The target is a putative ATP-dependent zinc protease domain-containing protein from the DPANN group; the sequence may be one domain of it: MQERVVLGLTESILVGKLEVIARIDTGATSSSIDKALVDKLNLGPVITSKIIKSASGTKERPVIKAVIQLKNIEIEDEFTVADRSHMTYPVLIGQPILKKGQFLIDPLKEVKK
The binder is a nanobody, and this is its starting sequence: EVQLVESGGGLVQPGGSLRLSCAASGGDSSIYNIGWFRQAPGKEREFVAAINSKRGTTAYADSVKGRFTISADNSKNTAYLQMNSLKPEDTAVYYCAKLNVSGGFDWGQGTLVTVSS

Here is the predicted structure of the unmutated complex.
Amino acid sequence: MQERVVLGLTESILVGKLEVIARIDTGATSSSIDKALVDKLNLGPVITSKIIKSASGTKERPVIKAVIQLKNIEIEDEFTVADRSHMTYPVLIGQPILKKGQFLIDPLKEVKK
Amino acid sequence: EVQLVESGGGLVQPGGSLRLSCAASGGDSSIYNIGWFRQAPGKEREFVAAINSKRGTTAYADSVKGRFTISADNSKNTAYLQMNSLKPEDTAVYYCAKLNVSGGFDWGQGTLVTVSS
Repeated sequence: MQERVVLGLTESILVGKLEVIARIDTGATSSSIDKALVDKLNLGPVITSKIIKSASGTKERPVIKAVIQLKNIEIEDEFTVADRSHMTYPVLIGQPILKKGQFLIDPLKEVKK
Repeated sequence: EVQLVESGGGLVQPGGSLRLSCAASGGDSSIYNIGWFRQAPGKEREFVAAINSKRGTTAYADSVKGRFTISADNSKNTAYLQMNSLKPEDTAVYYCAKLNVSGGFDWGQGTLVTVSS
């Protein structure tokens, strides 16, 4: 039986050398990253776009690849770019990354930072 | 308010070459995360190529790899798409796009490329 790494609802991650807190969202079909962080770390280039429909209309969001370190596991995956300046966390980790890292989710686990 | 102006489109025979330019001006006219999309009649707009000019890294759609080359001149706020070995299926309106401050795209008006014998 392989032990799988357990994540809480938020986790500290590295994007490049920068530590940030990410929201862990099992309901999200994609991961996203704040535009300000993309600029700070000079991430990109854009590799495709994704059409996002919402109550305010249809938006075409850029998609980039980025490498993160989550629980000492290095994962490269796609992130949609969005303005997350009004959100608590600059990164949202969605299903593709959770599957790649084979993580378990424990809502009772707390981030000690 | 940023403006993106494409140029260099036209009619070319199969196997030919064209060089597209995208000049950025106004507002946030930096082009370090800029790229090209295209839209053929009756089809959805599709990604072609993009560059992060600060890192010198690029991305290409599989359909254009080896034939198209993206580059940028940051001193002129201009990105270029060199298109070689053109095929009829490359016929489309080509749009440049840059990442905007809201995490979306700013788009140019497009330049038509027609590849036909």

Residue numbers run straight along each chain as shown, so the nanobody numbers don't follow an antibody numbering scheme. Every structure and every ranking below was computed; nothing was measured.

The site on the target combines a helix end (Lys35, Val38, Asp39, Leu41), the loop after it (Asn42 to Val46), strand residues Ile47 to Ser49, Glu60 to Pro62, Val81 and Ala82, and then Asp83. Much of it is greasy, with exposed backbone around Leu41 to Leu43 and a negative charge at Glu60.

In the starting model, the binder's CDR1 and CDR2 cover the loop. The side chains of Asn33, Asn52 and Arg55 hydrogen-bond to the target's backbone there, Tyr32 hydrogen-bonds to Asp39, and Ala50 and Ala59 sit against Val46 and Ile47. In CDR3, Leu99 rests on Lys35 and Pro62, while Phe105 covers Val46, Ser49, Glu60 and Pro62. From the framework, Arg45 forms a salt bridge with Glu60, Phe37 and Phe47 cover the Ile47 to Ser49 strand, and Trp107 lies against Glu60. Each variant below is built on the best design so far, "the incumbent".

The first variant is Ser30→Asn, in CDR1. Ser30 has no lasting contact with the target. The variant ranks better and becomes the incumbent. Asn30 has no lasting contact either, so the interface doesn't explain the gain.

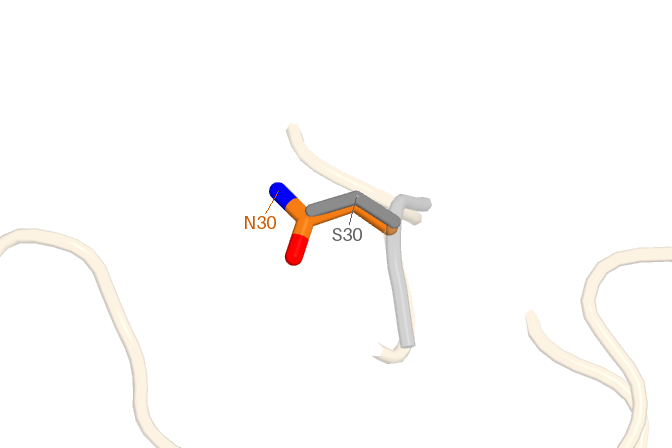
Close-up of Ser30→Asn, old side chain gray and new one orange; target residues are blue in these views, but none is close enough to be drawn here. Dashes in these pictures mark polar contacts in a single prediction; the discussion ignores those that don't recur across predictions.

Next is Gly104→Gln, in CDR3, where the glycine just grazes the target's Pro62. This one ranks far worse, and the incumbent stays. The model no longer settles on a reliable placement, so Gln104 has no contacts worth reading. A likely reason is size: glycine has no side chain, and glutamine needs room that this spot may not have.

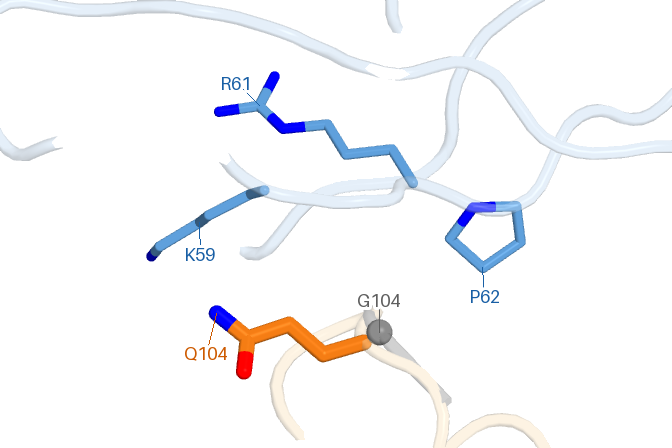
Close-up of Gly104→Gln, with target residues Lys59, Arg61 and Pro62.

Arg55→Leu changes CDR2. The arginine side chain hydrogen-bonds to the backbone of the target's Leu41 and Asn42 and lies against Asn42. The variant is favored by the calculation and becomes the incumbent. That is surprising on contacts alone: Leu55 only brushes Asn42, and Asn52 also loses its hydrogen bond to the Leu43 backbone. The contacts don't account for the improvement.

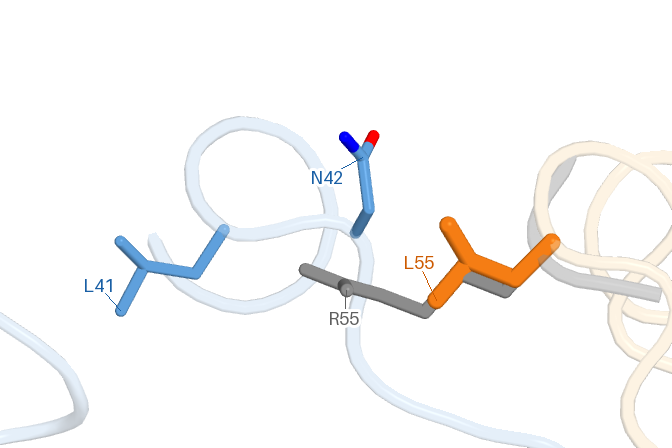
Close-up of Arg55→Leu, with target residues Leu41 and Asn42.

Thr57→Leu is also in CDR2, where the threonine lightly touches the target's Gly44 and Pro45. It is expected to be a much weaker binder, so the incumbent stands. No dependable pose comes out of the prediction. Leucine is larger than threonine and lacks its hydroxyl, and either difference might matter here.

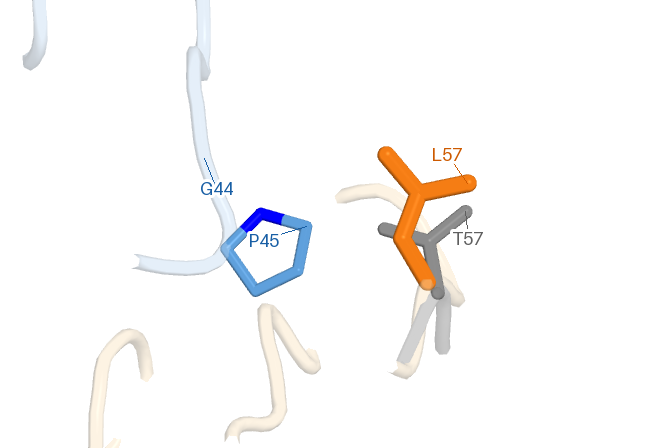
Close-up of Thr57→Leu, laid onto the earlier design's pose, with target residues Gly44 and Pro45.

Now four substitutions together: Asn33→Leu + Lys54→Ala + Gly103→Gln + Phe105→Tyr. Asn33 hydrogen-bonds to the Leu43 backbone and Lys54 to Asn42. Gly103 lies lightly along Lys35, Pro62, Val81 and Ala82, and Phe105 covers Val46, Ser49, Glu60 and Pro62. The calculation strongly disfavors the combination, and the incumbent is kept. The binding pose is lost to uncertainty. Leucine and alanine can't replace the two side-chain hydrogen bonds, which may contribute, but this variant can't divide the blame among its four changes.

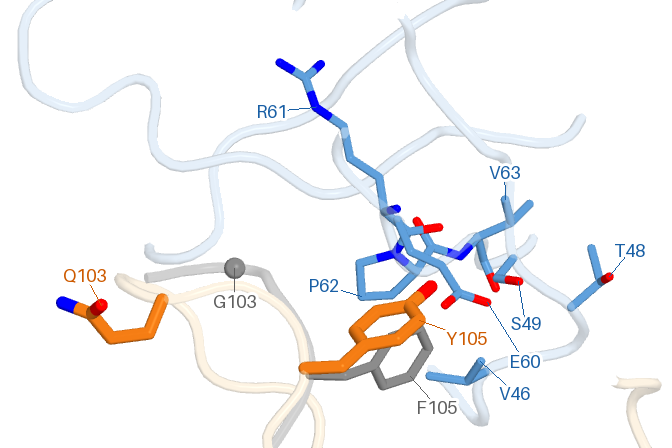
Close-up of Gly103→Gln and Phe105→Tyr, laid onto the earlier design's pose, with target residues including Val46, Ser49, Glu60 and Pro62.

Val101→Ala trims a CDR3 side chain that makes light contact with the target's Lys35. The variant ranks about level with the incumbent, which is retained. Ala101 keeps the same light contact with Lys35. Probably so little of the valine was in use that shortening it costs next to nothing.

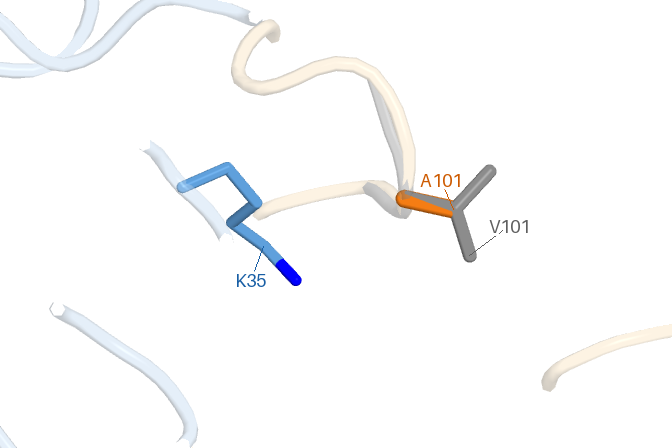
Close-up of Val101→Ala, with target residue Lys35.

The next variant joins Lys54→Asn + Leu99→Tyr + Val101→Arg + Phe105→Arg. Before the change, Lys54 hydrogen-bonds to Asn42, Leu99 sits on Lys35, Pro62 and Val81, Val101 grazes Lys35, and Phe105 fills its patch around Val46 and Pro62. The result is a far poorer predicted binder, and the incumbent remains. No pose is trustworthy enough to give new contacts. One plausible problem is Arg101, a positive charge placed near the positively charged Lys35, though the four effects can't be separated.

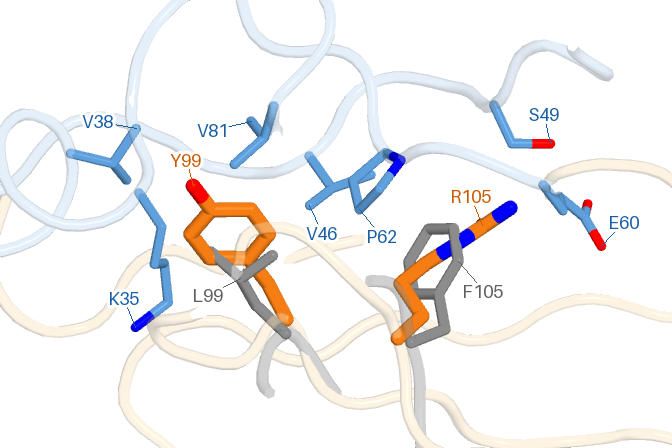
Close-up of Leu99→Tyr and Phe105→Arg, laid onto the earlier design's pose, with target residues including Lys35, Val46, Glu60 and Pro62.

Asn33→Arg + Ile51→Phe + Leu55→Ile + Gly104→Met spans all three CDRs. Asn33 holds the Leu43 backbone, Ile51 lightly meets Pro45, Leu55 brushes Asn42, and Gly104 brushes Pro62. The set ranks far worse, leaving the incumbent in place. Again the model is unsure where the binder sits. Three of the four new side chains are bulkier than the old ones, so crowding is a reasonable suspicion, but no single change can be blamed.

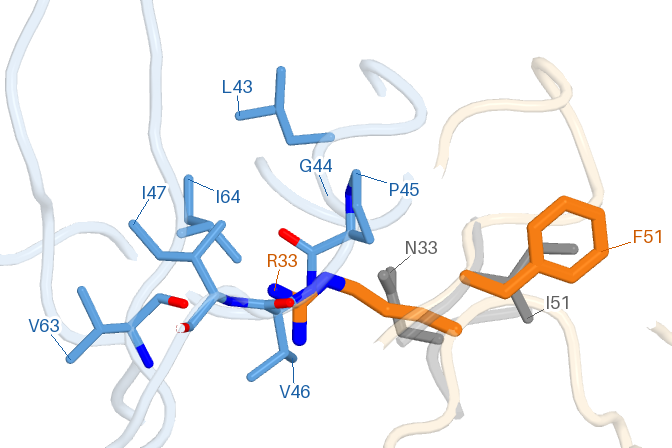
Close-up of Asn33→Arg and Ile51→Phe, laid onto the earlier design's pose, with target residues including Leu43, Gly44, Pro45 and Val46.

Ile51→Tyr changes only that CDR2 position, where the isoleucine has its slight contact with the target's Pro45. Binding is expected to be much weaker, and the incumbent holds. The predicted placement isn't reliable. Tyrosine is larger than isoleucine and carries a polar hydroxyl, so it may not fit where the isoleucine did.

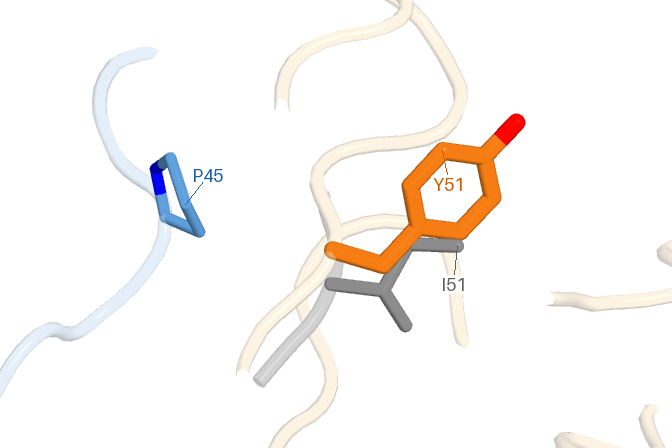
Close-up of Ile51→Tyr, with target residue Pro45.

Ala50→Tyr + Leu55→Thr + Ala59→Tyr + Phe105→Trp puts three large aromatics into the interface. Ala50 rests on Val46, Leu55 brushes Asn42, Ala59 rests on Ile47, and Phe105 covers Val46, Ser49, Glu60 and Pro62. The calculation firmly disfavors this variant too, and the incumbent carries on.

Here the new contacts can be read, and many look good. Tyr50 lies on Pro45 and Val46, Tyr59 on Pro45 and Ile47, and Trp105 on Val46, Glu60 and Pro62 with a hydrogen bond to Ser49. Thr57 now rests on Pro45, and the backbone of Ser102 hydrogen-bonds to Arg61. Against that, Asn33 and Asn52 lose their hydrogen bonds to the backbone of Leu43 and Asn42, and Asn52 comes off Gly44. Perhaps the added bulk shifts the binder enough to break them.

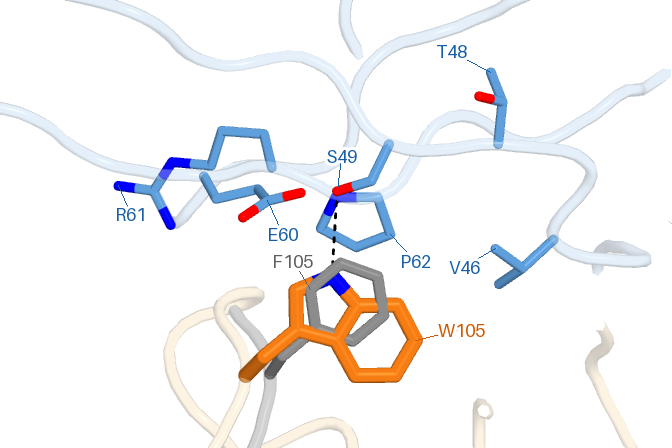
Close-up of Phe105→Trp, with target residues including Val46, Ser49, Glu60 and Pro62.

Asn33→Ser + Ile51→Leu + Leu99→Arg + Gly103→Met comes next. Asn33 hydrogen-bonds to the Leu43 backbone, Ile51 grazes Pro45, Leu99 sits on Lys35, Pro62 and Val81, and Gly103 skims Lys35, Pro62, Val81 and Ala82. This is a far poorer predicted binder, and the incumbent is unchanged. The model commits to no clear arrangement. Arg99 would replace a greasy side chain with a positive charge beside Lys35, a likely handicap, though not one this set isolates.

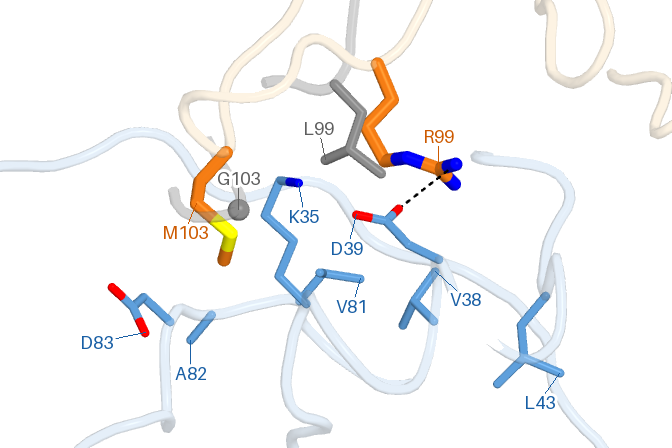
Close-up of Leu99→Arg and Gly103→Met, with target residues including Lys35, Val81, Ala82 and Asp83.

In Ala50→Met + Ile51→Lys + Lys54→Leu + Leu99→Ala, the old residues touch Val46 (Ala50), Pro45 (Ile51, lightly), Asn42 (Lys54, by a hydrogen bond) and the Lys35, Pro62 and Val81 patch (Leu99). The combination ranks far worse, so the incumbent stays. There is no firm pose from which to read contacts. Alanine at 99 offers much less greasy surface than leucine, which may be part of the loss; the other three changes are just as open to suspicion.

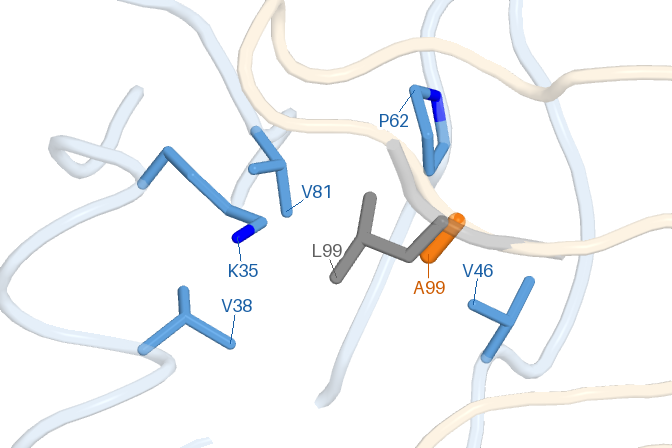
Close-up of Leu99→Ala, laid onto the earlier design's pose, with target residues including Lys35, Pro62 and Val81.

Gly103→Tyr is a single substitution at the CDR3 glycine that runs lightly along Lys35, Pro62, Val81 and Ala82. The calculation heavily disfavors it, and the incumbent is kept. Confidence in the pose disappears. Gly103 is close to four target residues at once, so a large ring probably has nowhere to go without pushing the surfaces apart.

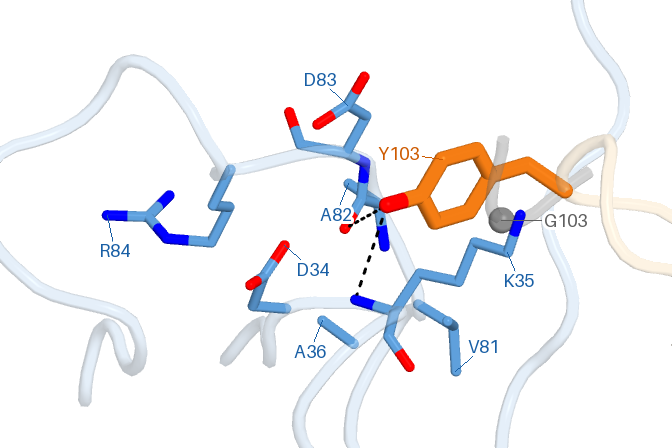
Close-up of Gly103→Tyr, with target residues including Lys35, Val81, Ala82 and Asp83.

Phe105→Tyr now appears alone. The phenylalanine covers Val46, Ser49, Glu60 and Pro62. The variant is expected to be a much weaker binder, and the incumbent stands. The interface is no longer confidently predicted. The two side chains differ only by a hydroxyl, so the likely cost is placing that polar group in a mostly greasy contact. This change is enough by itself for a large loss, which doesn't clear its partners in the earlier four-part variant.

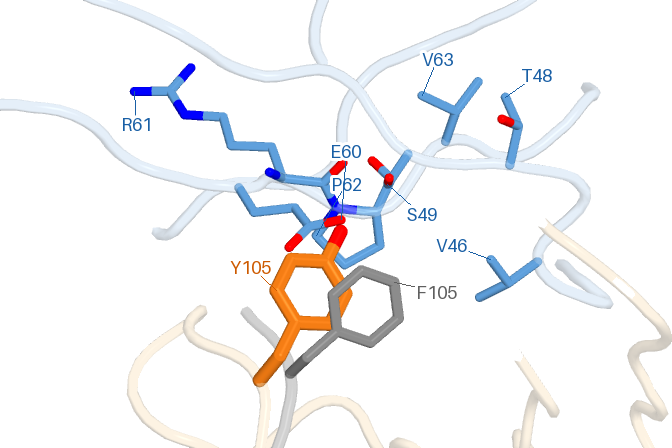
Close-up of Phe105→Tyr, laid onto the earlier design's pose, with target residues including Val46, Ser49, Glu60 and Pro62.

Asn52→Trp is in CDR2. Asn52's side chain hydrogen-bonds to the Asn42 backbone and rests on Gly44 and Pro45. The variant ranks far worse, and the incumbent remains. The prediction gives no usable placement for Trp52. Tryptophan is far larger than asparagine and a poor stand-in for its hydrogen bonding, so it probably suits this polar stretch of loop badly.

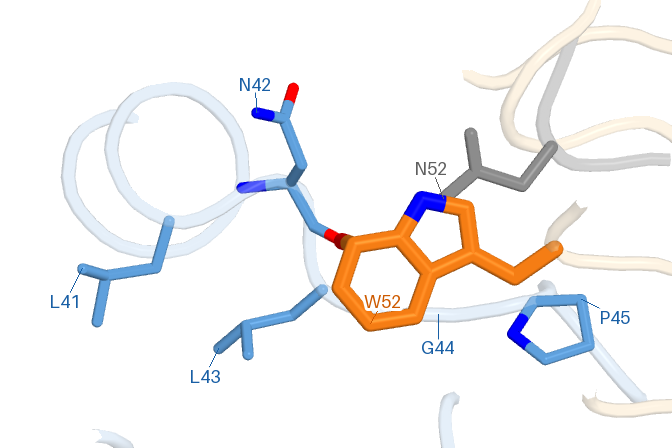
Close-up of Asn52→Trp, with target residues including Asn42, Leu43, Gly44 and Pro45.

Ala50→Tyr + Thr57→Leu + Ala59→Leu + Phe105→Glu follows. Ala50 rests on Val46, Thr57 grazes Gly44 and Pro45, Ala59 rests on Ile47, and Phe105 covers its usual patch. The result is a far poorer predicted binder, and the incumbent is retained. The pose is too uncertain to interpret. Glu105 would bring a negative charge close to the target's Glu60, a probable source of repulsion, while Thr57→Leu has already ranked far worse alone.

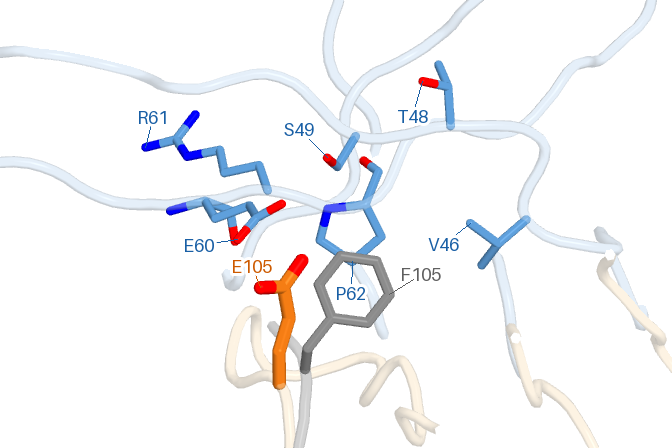
Close-up of Phe105→Glu, laid onto the earlier design's pose, with target residues including Val46, Ser49, Glu60 and Pro62.

Ala50→Gly + Lys54→Arg + Leu55→Arg + Val101→Ala restores the original arginine at 55. Ala50 rests on Val46, Lys54 hydrogen-bonds to Asn42, Leu55 brushes Asn42, and Val101 grazes Lys35. The calculation favors this variant, which becomes the incumbent.

Gly50 keeps only slight contact with Pro45 and Val46. Arg54 keeps the hydrogen bond to Asn42 and also lies against it. Arg55 regains its hydrogen bonds to the backbone of Leu41 and Asn42, and Asn52 adds one to Asn42. Denser polar contact around Asn42 may explain the gain, but no one substitution can claim it. Val101→Ala was about neutral alone.

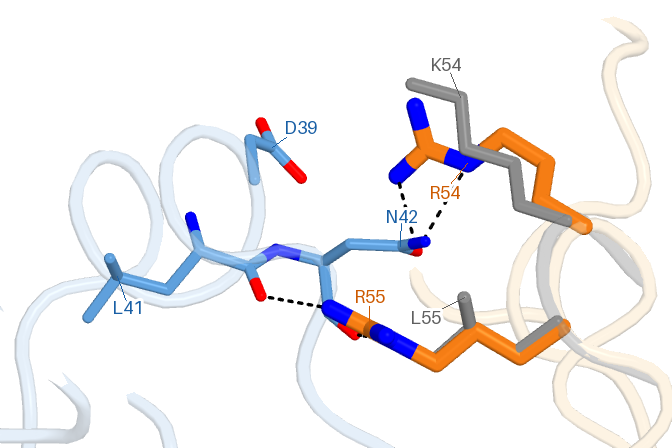
Close-up of Lys54→Arg and Leu55→Arg, with target residues Asp39, Leu41 and Asn42.

Asn33→Val + Ile51→Val + Thr57→Leu + Asn100→Trp is built on that new incumbent. Asn33 hydrogen-bonds to the Leu43 backbone, while Ile51, Thr57 and Asn100 make light contact with Pro45, with Gly44 and Pro45, and with Lys35. The variant ranks far worse and is not carried forward.

Val33 only skims Leu43, Pro45 and Val46, Leu57 now rests on Pro45, and Val51 and Trp100 touch lightly what their predecessors touched. Asn52 gains a hydrogen bond to the Gly44 backbone, while Arg55 loses its bond to the Leu41 backbone. Valine's side chain can't hydrogen-bond, so losing Asn33's link to the loop may hurt, though the changes came together.

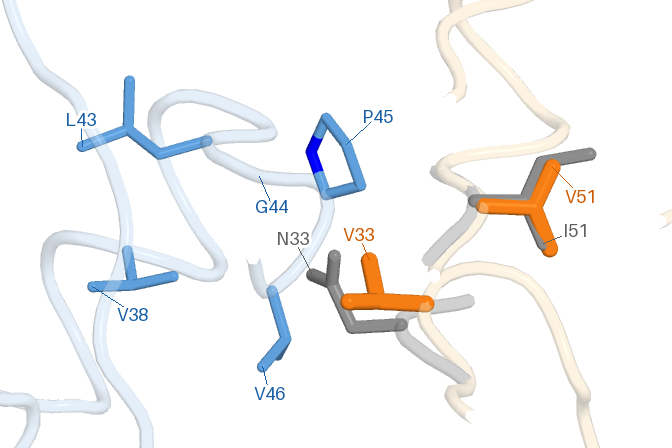
Close-up of Asn33→Val and Ile51→Val, with target residues including Leu43, Gly44, Pro45 and Val46.

Ser102→Gly removes a small CDR3 side chain that lightly touches the target's Ala82 and Asp83. It ranks about the same, so the incumbent keeps its serine. Gly102 is modelled with a backbone-to-backbone hydrogen bond to Asp83. That contact needs no side chain, which may be why losing the serine's makes little difference.

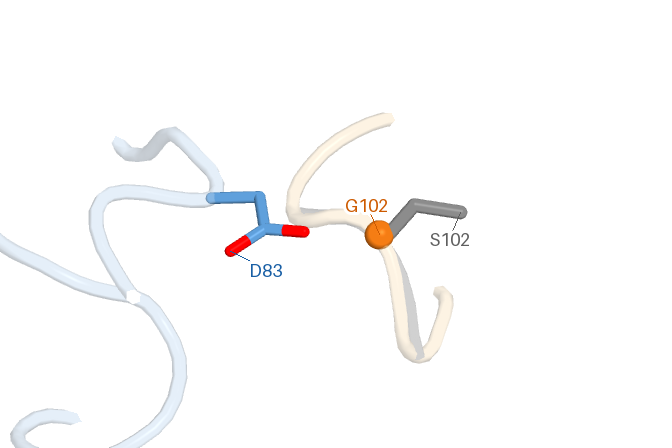
Close-up of Ser102→Gly, with target residue Asp83.

The best design overall is therefore the start plus Ser30→Asn, Ala50→Gly, Lys54→Arg and Val101→Ala, with arginine at 55 as in the beginning. It ranks far better than the start, and its interface is predicted with confidence: EVQLVESGGGLVQPGGSLRLSCAASGGDSNIYNIGWFRQAPGKEREFVAGINSRRGTTAYADSVKGRFTISADNSKNTAYLQMNSLKPEDTAVYYCAKLNASGGFDWGQGTLVTVSS

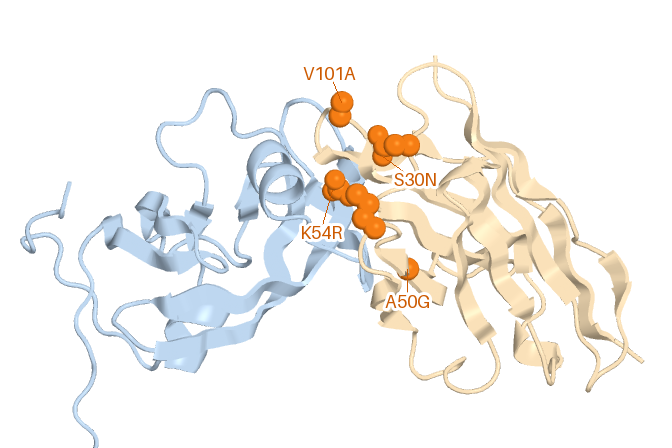
The whole final complex, target pale blue and binder pale orange, with the side chains that differ from the start shown as orange spheres.

What does this target want from a binder? The clearest preference is at position 105, which needs a greasy aromatic without a polar group. Phenylalanine covers Val46, Ser49, Glu60 and Pro62, and tyrosine alone is enough for a large predicted loss. Tryptophan, arginine and glutamate appear only in losing combinations, so their own effects are unknown.

The predictions also favor leaving the tight spots small. Gly103→Tyr, Gly104→Gln, Ile51→Tyr and Thr57→Leu each rank far worse alone, though their old residues make only light contact. A weak contact doesn't mean there is room to grow.

Along the Leu41 to Gly44 loop, the favored side chains are polar ones that can reach the backbone. Asn52 is the best supported, since tryptophan alone fails there. Asn33 looks similar, but its replacements were only ever tested in groups. Arginine at 54 and 55 belongs to the best design, yet Arg55→Leu also ranked better in an earlier background, so position 55 remains unsettled.

Leucine at 99 suits the Lys35, Pro62 and Val81 patch, and a positive charge beside Lys35 looks unwise, though only combinations speak to either point. Small residues at 50 and 59 fit the favored models, with the same caution. Arg45's salt bridge with Glu60 persists from start to finish and was never varied, so keeping it is sensible rather than proven. Positions 101 and 102 tolerate trimming to alanine and glycine, and Ser30→Asn helps for reasons the contacts don't show.